Designing a minibinder against ribosomal protein uL18

The target is uL18, a protein of the large ribosomal subunit. The site on it takes in a helix near the start of the chain, a set of strands with aromatic and polar side chains, and the neighboring loops.

Target sequence: MKPSPKKLYLQSRKRYFKGITGTSAKLRLSVFRSHKHIYAQLIDDEKAQTLAAASSLNQELRTKRINGLVPKEVAFCVGKNLGRVGANLGIKHAVFDRGNKPYHGRIQRLAEGAREAGLTF

Starting minibinder, 86 residues long: GKRIYRVNFVPMIYEDEDGKERLEFFFNIGPKGRRLITIPIVVDEDNLEEIEEVLKEIGGEKLLEVFREFLKDPGKTKSVEVTIDE

Here is the predicted structure of the unmutated complex.
């Protein structure tokens, strides 16, 4: 069962002021992983603004998942998609924000995809 | 004390297995210059009232009104600044 929006917000607020902060020169690549999906954003924390986003909700990636692409490779594609959107906006430099999750599995694959698409971090 | 926070409602629209259009969005909130809180939220009939209650608790009627505007045109990011007690 998905946690309620209130519970999710309160848990996130309790922890979130600790951690990596991005800048306009080095955007924060923020990753959120749920059981079924993985999401990523490029965030300018100086302006409090999201500049790009990608997720496994994307129709192409949902189709690939149904056709047998494993979750880690879906995560790689999400990273590539984010990197392509970033490149189209002239974004090259980021800081990778894994939150409190280990750099492993889907998180690591997403980062590798973003790097393949041209993001440096 | 009181501080100005910026909120972004960033949409993710997709079709479910039945071809029905669905909405998720990032709720991104925080003051400028500090790490934003980023939360993906699924909108459905069962949780809409809870989402609105939480938003009203966070940023009052102003935040709730912007969320309702976002729901009317969810293909577009909406942003608003609200004052929050820290």
């Amino acid at each position: 069962m998905k946690p309620s929006p209130k519970k999710l917000y309160l848990q996130s607020r309790k922890r979130y002021f600790k951690g990596i902060t991005g800048t306009s020169a080095k955007l924060r690549l923020s990753v959120f992983r749920s059981h079924k999906h993985i999401y990523a954003q490029l965030i300018d924390d100086e302006k409090a603004q999201t500049l790009a986003a990608a997720s496994s909700l994307n129709q192409e990636l949902r189709t690939k998942r149904i056709n047998g692409l494993v979750p880690k490779e879906v995560a790689f594609c999400v990273g590539k998609n984010l990197g392509r959107v970033g490149a189209n906006l002239g974004i090259k430099h980021a800081v990778f924000d894994r939150g409190n999750k280990p750099y492993h599995g889907r998180i690591q694959r997403l980062a590798e995809g973003a790097r393949e698409a041209g993001l440096t971090f | 004390g009181k501080r100005i926070y910026r909120v972004n409602f960033v949409p993710m629209i997709y079709e479910d297995e039945d071809g029905k259009e669905r909405l998720e969005f990032f709720f991104n909130i925080g003051p400028k210059g500090r790490r934003l809180i980023t939360i993906p939220i699924v909108v459905d009939e069962d949780n809409l009232e809870e989402i609105e209650e939480v938003l009203k608790e966070i940023g009052g009627e102003k935040l709730l009104e912007v969320f309702r505007e976002f729901l009317k045109d969810p293909g577009k990011t909406k942003s608003v600044e609200v004052t929050i007690d820290e």

All structures and binding outcomes described here are predicted computationally rather than measured.

In the starting model, the binder's first two strands lie against target Tyr39, Gln41, Thr50 and Leu57. The loop after them meets target Arg28 and the stretch from Asp45 to Ala48, while the binder's third strand and first helix rest on the target helix bearing Pro5, Lys6 and Tyr9. Each trial makes one or more changes to the template, meaning the best binder so far.

Trial 1 makes E24R and V54S, and the pair is favored by the calculation. On the binder's second strand, Arg24 keeps the glutamate's hydrogen bond to target Tyr39 and its contact with Leu57, but no longer lies against the tyrosine. In the binder's helix, valine touched target Lys6; serine also reaches Pro5 and hydrogen bonds to the Lys6 backbone. That bond may help, though neither change is tested alone. Both enter the template.

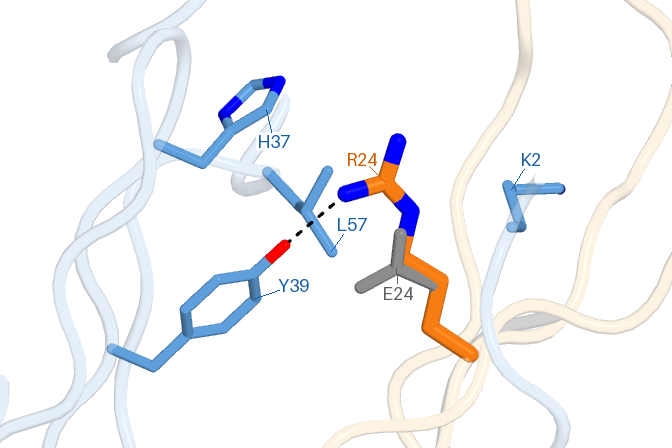
E24R beside target Tyr39 and Leu57, with the old side chain gray, the new one orange and target residues blue. The close-ups each come from a single predicted structure, whose polar contacts are dashed; the discussion ignores those that don't recur across predictions.

Trial 2, M12F, is predicted to be helpful. Methionine on the binder's first strand touched target Tyr39 and Leu57, whereas phenylalanine rests against Tyr39, Ala53 and Ser55. A flat, rigid ring plausibly covers the small alanine and serine side chains better than a flexible chain does. Binder Phe26 also gains contact with target Phe32. The change is carried forward.

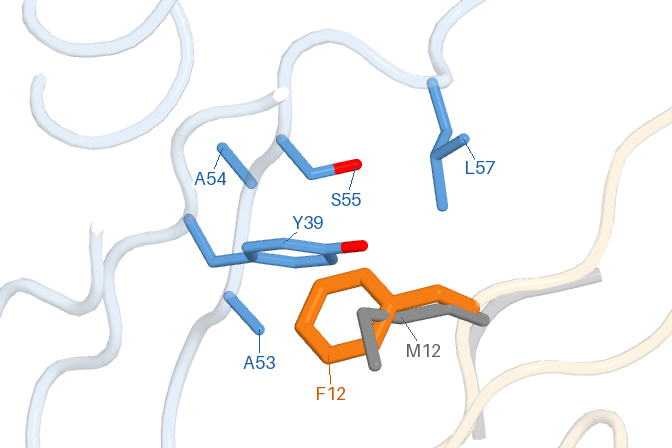
M12F with target Tyr39, Ala53, Ser55 and Leu57.

Trial 3 combines F12M, F26L and L36K, and the calculation strongly disfavors it. No reliable bound arrangement emerges, so only the old contacts offer clues. The changes remove both binder rings lying against target Tyr39 and put a positive charge where binder Leu36 touched target Ala48, near Arg28. Any of these could contribute.

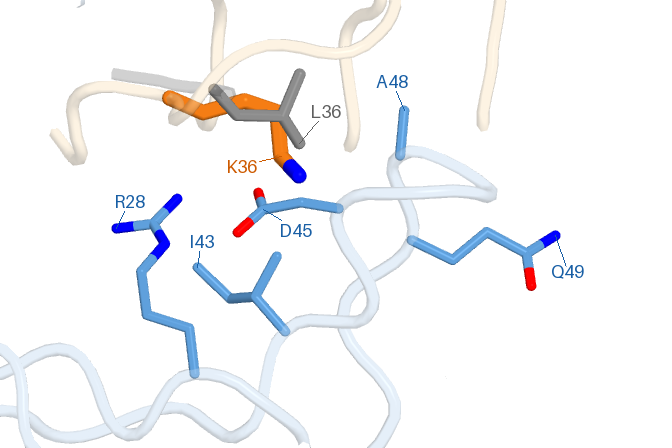
L36K with target Arg28, Ile43, Asp45 and Ala48.

In trial 4, F26S alone is predicted to be very harmful. The ring on the binder's second strand lay among target Phe32, Tyr39 and Gln41. Serine offers a hydrogen bond to Gln41 but gives up that packing. A small polar group seems a poor substitute for a broad nonpolar surface beside aromatic residues.

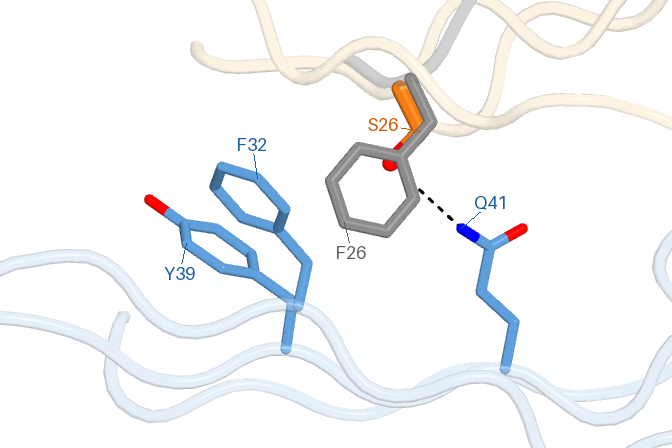
F26S with target Phe32, Tyr39 and Gln41.

Trial 5 pairs R6K with R34E and is disfavored. On the binder's first strand, lysine still touches target Ala48 but lacks arginine's hydrogen bond to the Glu46 backbone. In the binder's loop, Arg34 rested on target Phe17, while glutamate only grazes Asp45, which shares its negative charge. Either loss could explain the result.

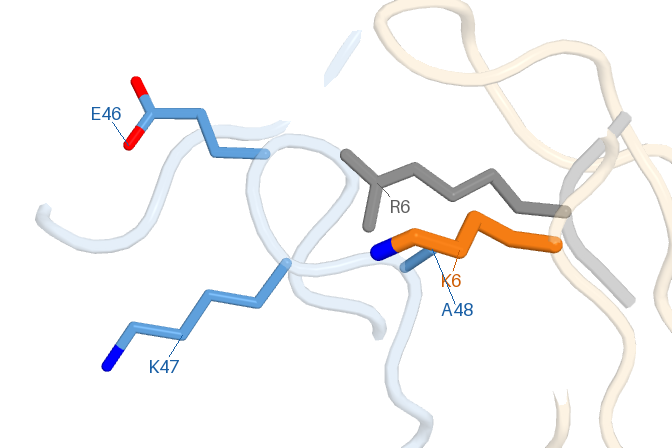
R6K with target Glu46, Lys47 and Ala48.

Trial 6 introduces R6V, E15F and N47I, a set the calculation heavily disfavors. Binder Val6 retains contact with target Ala48 but cannot make the side-chain bond to Glu46. Binder position 15 bonds to target Arg62 through its backbone both before and after, and binder position 47 has no lasting contact in either form. Binder Ile58 also loses target Tyr9, but these differences do not clearly account for so large a drop.

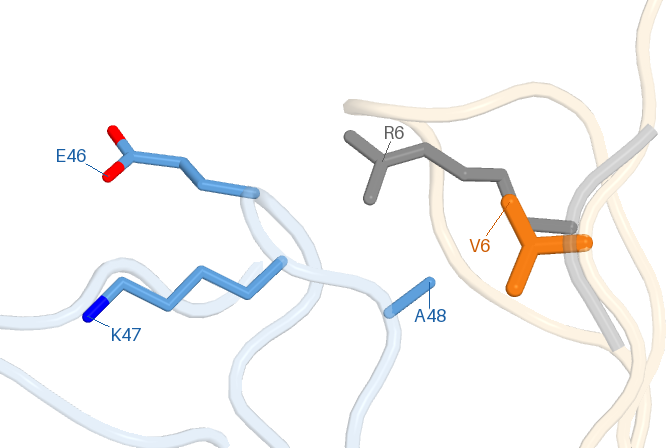
R6V with target Glu46, Lys47 and Ala48.

Trial 7, L36M, is predicted to be harmless, with no clear benefit. This binder loop residue holds target Arg28 and Asp45 through backbone hydrogen bonds, which survive the swap. Methionine, similarly nonpolar, keeps the contact with target Ala48 and extends to Ile43. The template retains leucine.

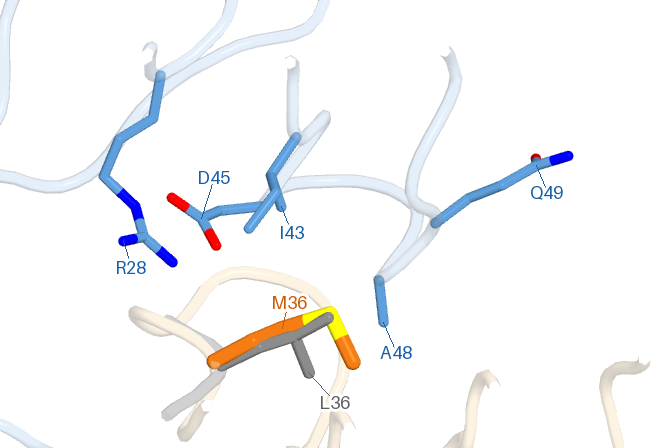
L36M with target Arg28, Ile43, Asp45 and Ala48.

Trial 8 makes I58V, and the calculation is indifferent. Isoleucine in the binder's helix touched target Lys6 and Tyr9, and the shorter valine reaches only Tyr9. The lysine contact from this position therefore appears dispensable. The change is not kept.

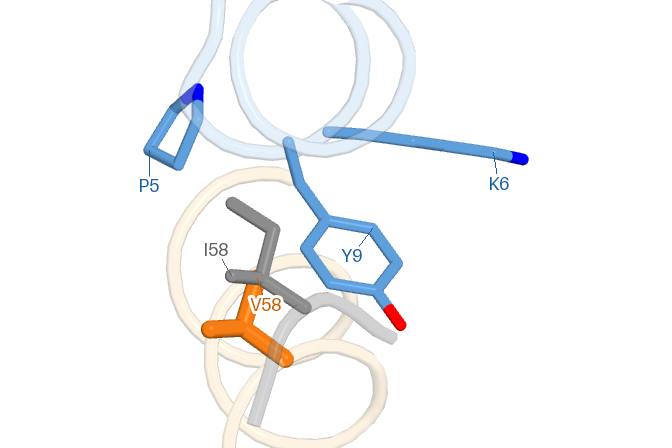
I58V with target Pro5, Lys6 and Tyr9.

R24W, in trial 9, is neither favored nor disfavored. Tryptophan trades arginine's hydrogen bond to target Tyr39 for one to Asn58, and spreads over Tyr39 and Ser55 as well as Leu57. Meanwhile binder Phe12 loses target Tyr39 and Ser55, and binder Phe26 loses target Phe32. The large ring seems to gain surface at its neighbors' expense, and arginine stays.

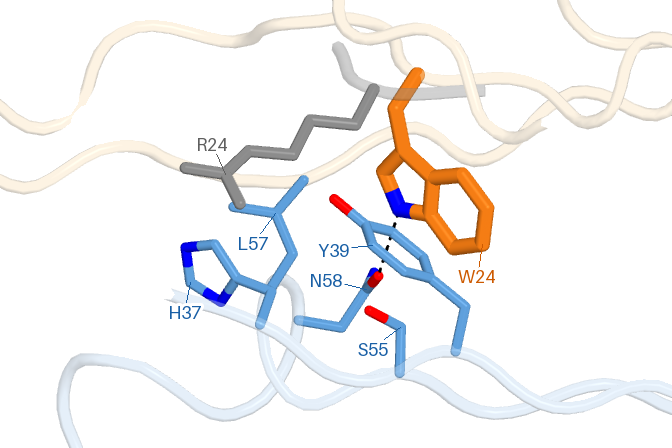
R24W with target Tyr39, Ser55, Leu57 and Asn58.

Trial 10 tests G30V, which is predicted to do substantial harm. Neither residue at this position in the binder's second strand touches the target consistently, so direct contacts do not explain the outcome. Glycine may permit a backbone shape or close fit that branched valine cannot. A new salt bridge from binder Glu86 to target Arg13 does not rescue the design.

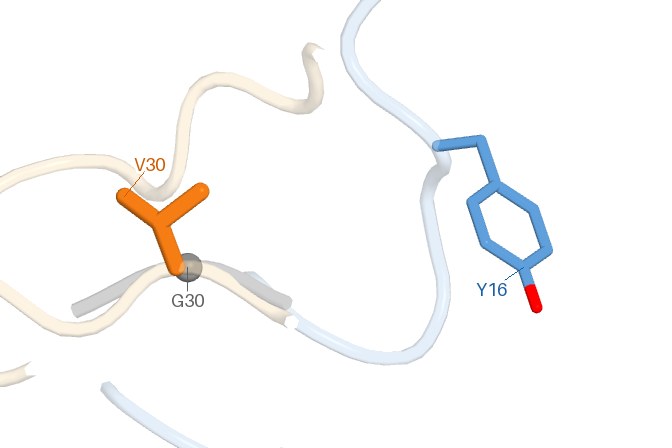
G30V with target Tyr16.

Trial 11 joins F12Y and L36W and is strongly disfavored. The model cannot place this binder with confidence. In the template, binder Phe12 meets target Tyr39, Ala53 and Ser55, and binder Leu36 meets target Ala48. An added hydroxyl or a bulky indole might crowd these spots, but their effects cannot be separated.

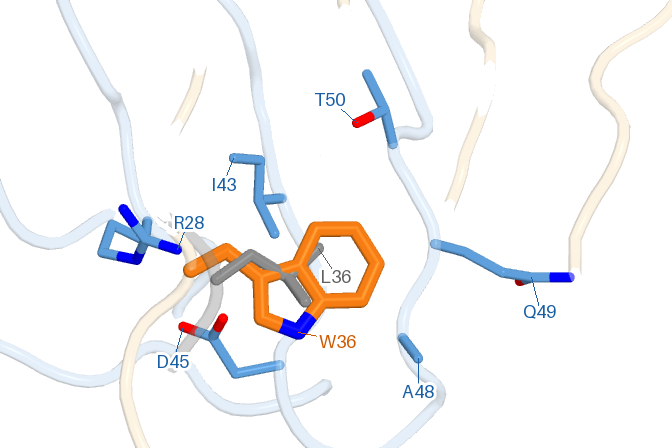
L36W with target Arg28, Ile43, Asp45 and Ala48.

In trial 12, R6H and I29M together are predicted to be neutral. Histidine keeps contact with target Ala48 without arginine's bond to the Glu46 backbone, and methionine on the binder's second strand touches target Tyr9 as isoleucine did. This suggests that the Glu46 bond is not essential, and cautions against blaming trials 5 and 6 on its loss alone. Neither change is adopted.

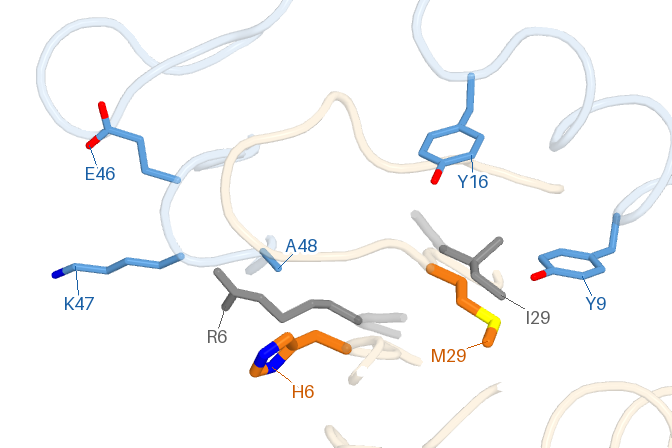
R6H and I29M with target Tyr9, Tyr16, Glu46 and Ala48.

Trial 13 makes P40S and S79G, with a large predicted penalty. There is no dependable complex to inspect. Pro40 on the binder's third strand lay against target Phe32, while Ser79 on its fourth only brushed target Ala48. Removing proline and adding glycine both free the backbone, so a looser fold may matter alongside any lost packing.

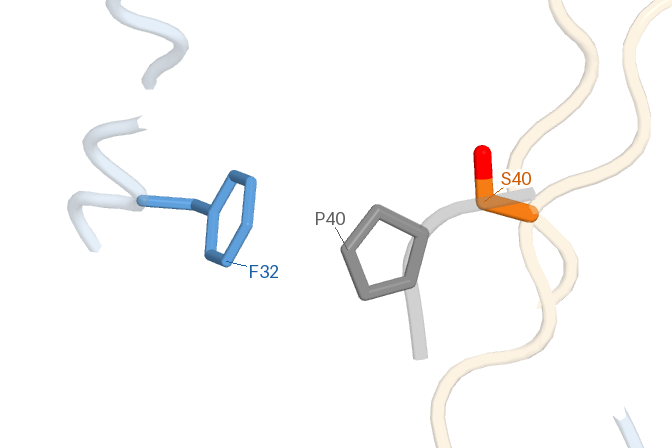
P40S with target Phe32, the variant overlaid on the template's pose.

Trial 14, F12L with R35Y, is predicted to be very harmful. Again the binder's placement is uncertain. Its Arg35 formed a salt bridge with target Asp97 and hydrogen bonds to the backbone of Lys18 and Ile20, a network that uncharged tyrosine is unlikely to reproduce. The ring at binder position 12 disappears too, so the cause may be shared.

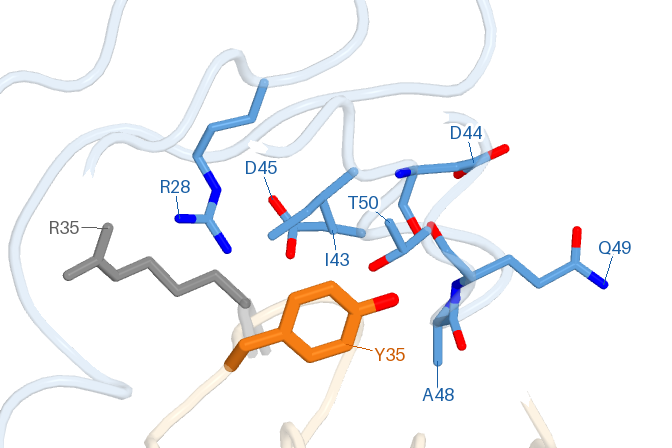
R35Y with target Arg28, Ile43, Asp45 and Ala48, the variant overlaid on the template's pose.

Trial 15 brings together N28D, K32P and L36M, and the calculation favors it. Binder Asp28 keeps asparagine's hydrogen bonds to target Gln41 and Thr50. Where binder Lys32 had no stable contact, proline settles against target Lys47 and Ala48 and may stiffen the loop. Binder Met36 again adds target Ile43, and binder Asn8 gains packing against target Gln49 and Thr50. Since L36M alone was neutral, the benefit probably involves the other changes or the combination. All three join the template.

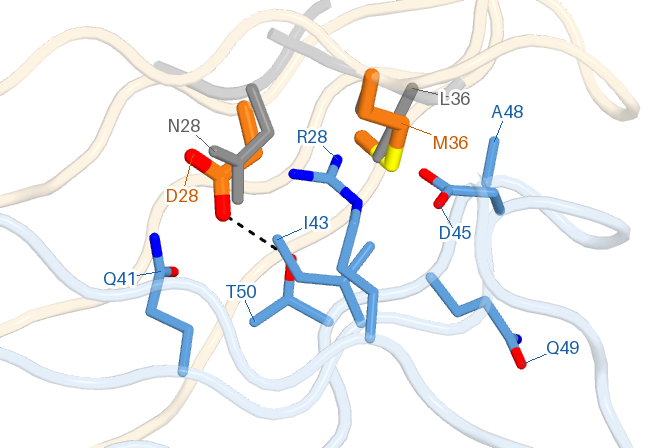
L36M and N28D with target Arg28, Gln41, Ile43 and Thr50.

Trial 16 applies F26L, G30A and I41L and is strongly disfavored. Binder Leu26 keeps target Tyr39 and Gln41 but misses Phe32. Binder position 30 still just skims target Ala48, and position 41 on the binder's third strand still touches target Pro5. Binder Asn8 also loses its hold on target Gln49 and Thr50. The result echoes the single changes at binder positions 26 and 30, without showing which matters here.

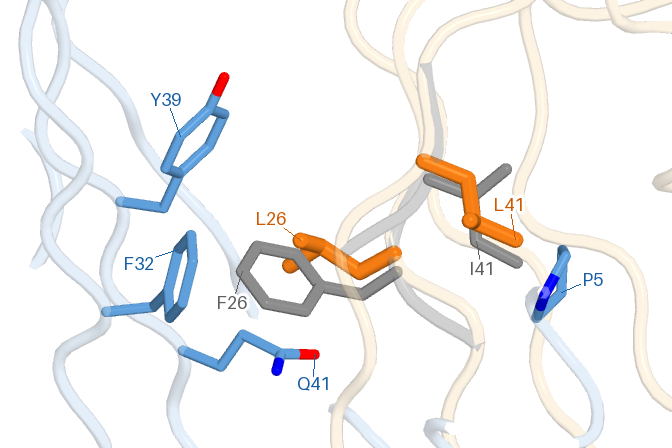
F26L and I41L with target Pro5, Phe32, Tyr39 and Gln41.

In trial 17, R24K is predicted to make little difference. Lysine, also long and positive, preserves the hydrogen bond to target Tyr39 and leans on that residue instead of Leu57. As with tryptophan, the position appears tolerant. The template keeps arginine.

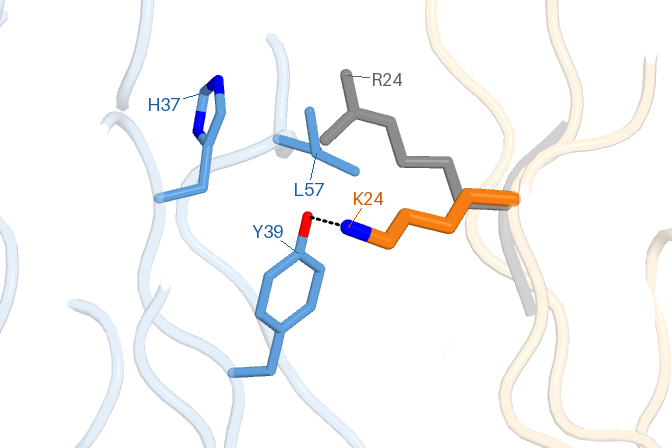
R24K with target His37, Tyr39 and Leu57.

Trial 18 combines R6V and Y14Q, which the calculation disfavors by a wide margin. In this template binder Arg6 lies along target Ala48 and Gln49, and valine reaches only Ala48. On the same strand, binder Tyr14 covered target Leu57, whereas glutamine finds no steady partner. Binder Asn8 again loses target Gln49 and Thr50. The first strand seems to loosen along its length, though neither change can be singled out.

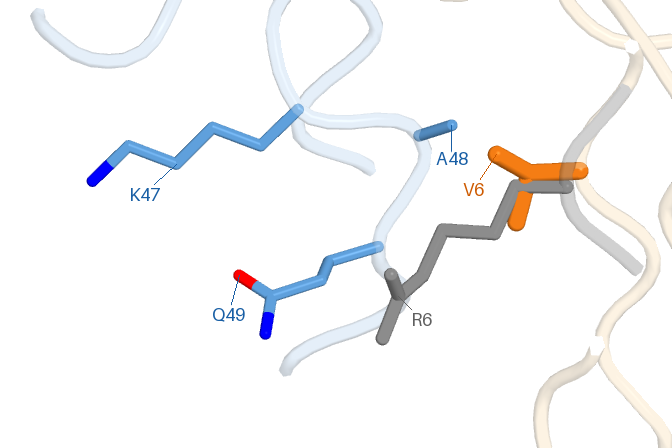
R6V with target Lys47, Ala48 and Gln49.

The best design overall is that of trial 15, carrying M12F, E24R, N28D, K32P, L36M and V54S. The calculation strongly favors it over the start and models its interface with confidence.

Final sequence: GKRIYRVNFVPFIYEDEDGKERLRFFFDIGPPGRRMITIPIVVDEDNLEEIEESLKEIGGEKLLEVFREFLKDPGKTKSVEVTIDE

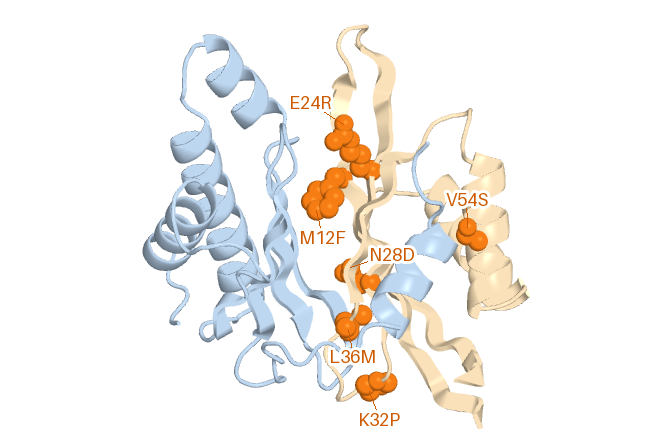
The whole final complex, with the target pale blue, the binder pale orange and side chains that differ from the start as orange spheres.

Against this target, the predictions favor aromatic packing around target Tyr39 and Phe32, with the clearest evidence for phenylalanine at binder positions 12 and 26. Binder Tyr14 and Pro40 extend that surface, while Asn8 and Asp28 supply hydrogen bonds around target Thr50. The favored binder loop has proline at 32, arginine at 35 facing target Asp97, and a medium nonpolar side chain, leucine or methionine, at 36. Against the target helix, the favored binder combines nonpolar packing with a hydrogen bond from Ser54 and a salt bridge from Glu57. Most of these supporting roles are inferred from contacts or grouped changes, so they are less certain.

The predictions leave room for arginine, lysine or tryptophan at binder position 24, isoleucine or valine at 58, and probably arginine or histidine at 6. They argue against serine at 26 and valine in place of Gly30. On the weaker evidence of grouped changes, they also discourage valine at 6, lysine or tryptophan at 36, and giving up the binder's Tyr14, Arg35 or Pro40.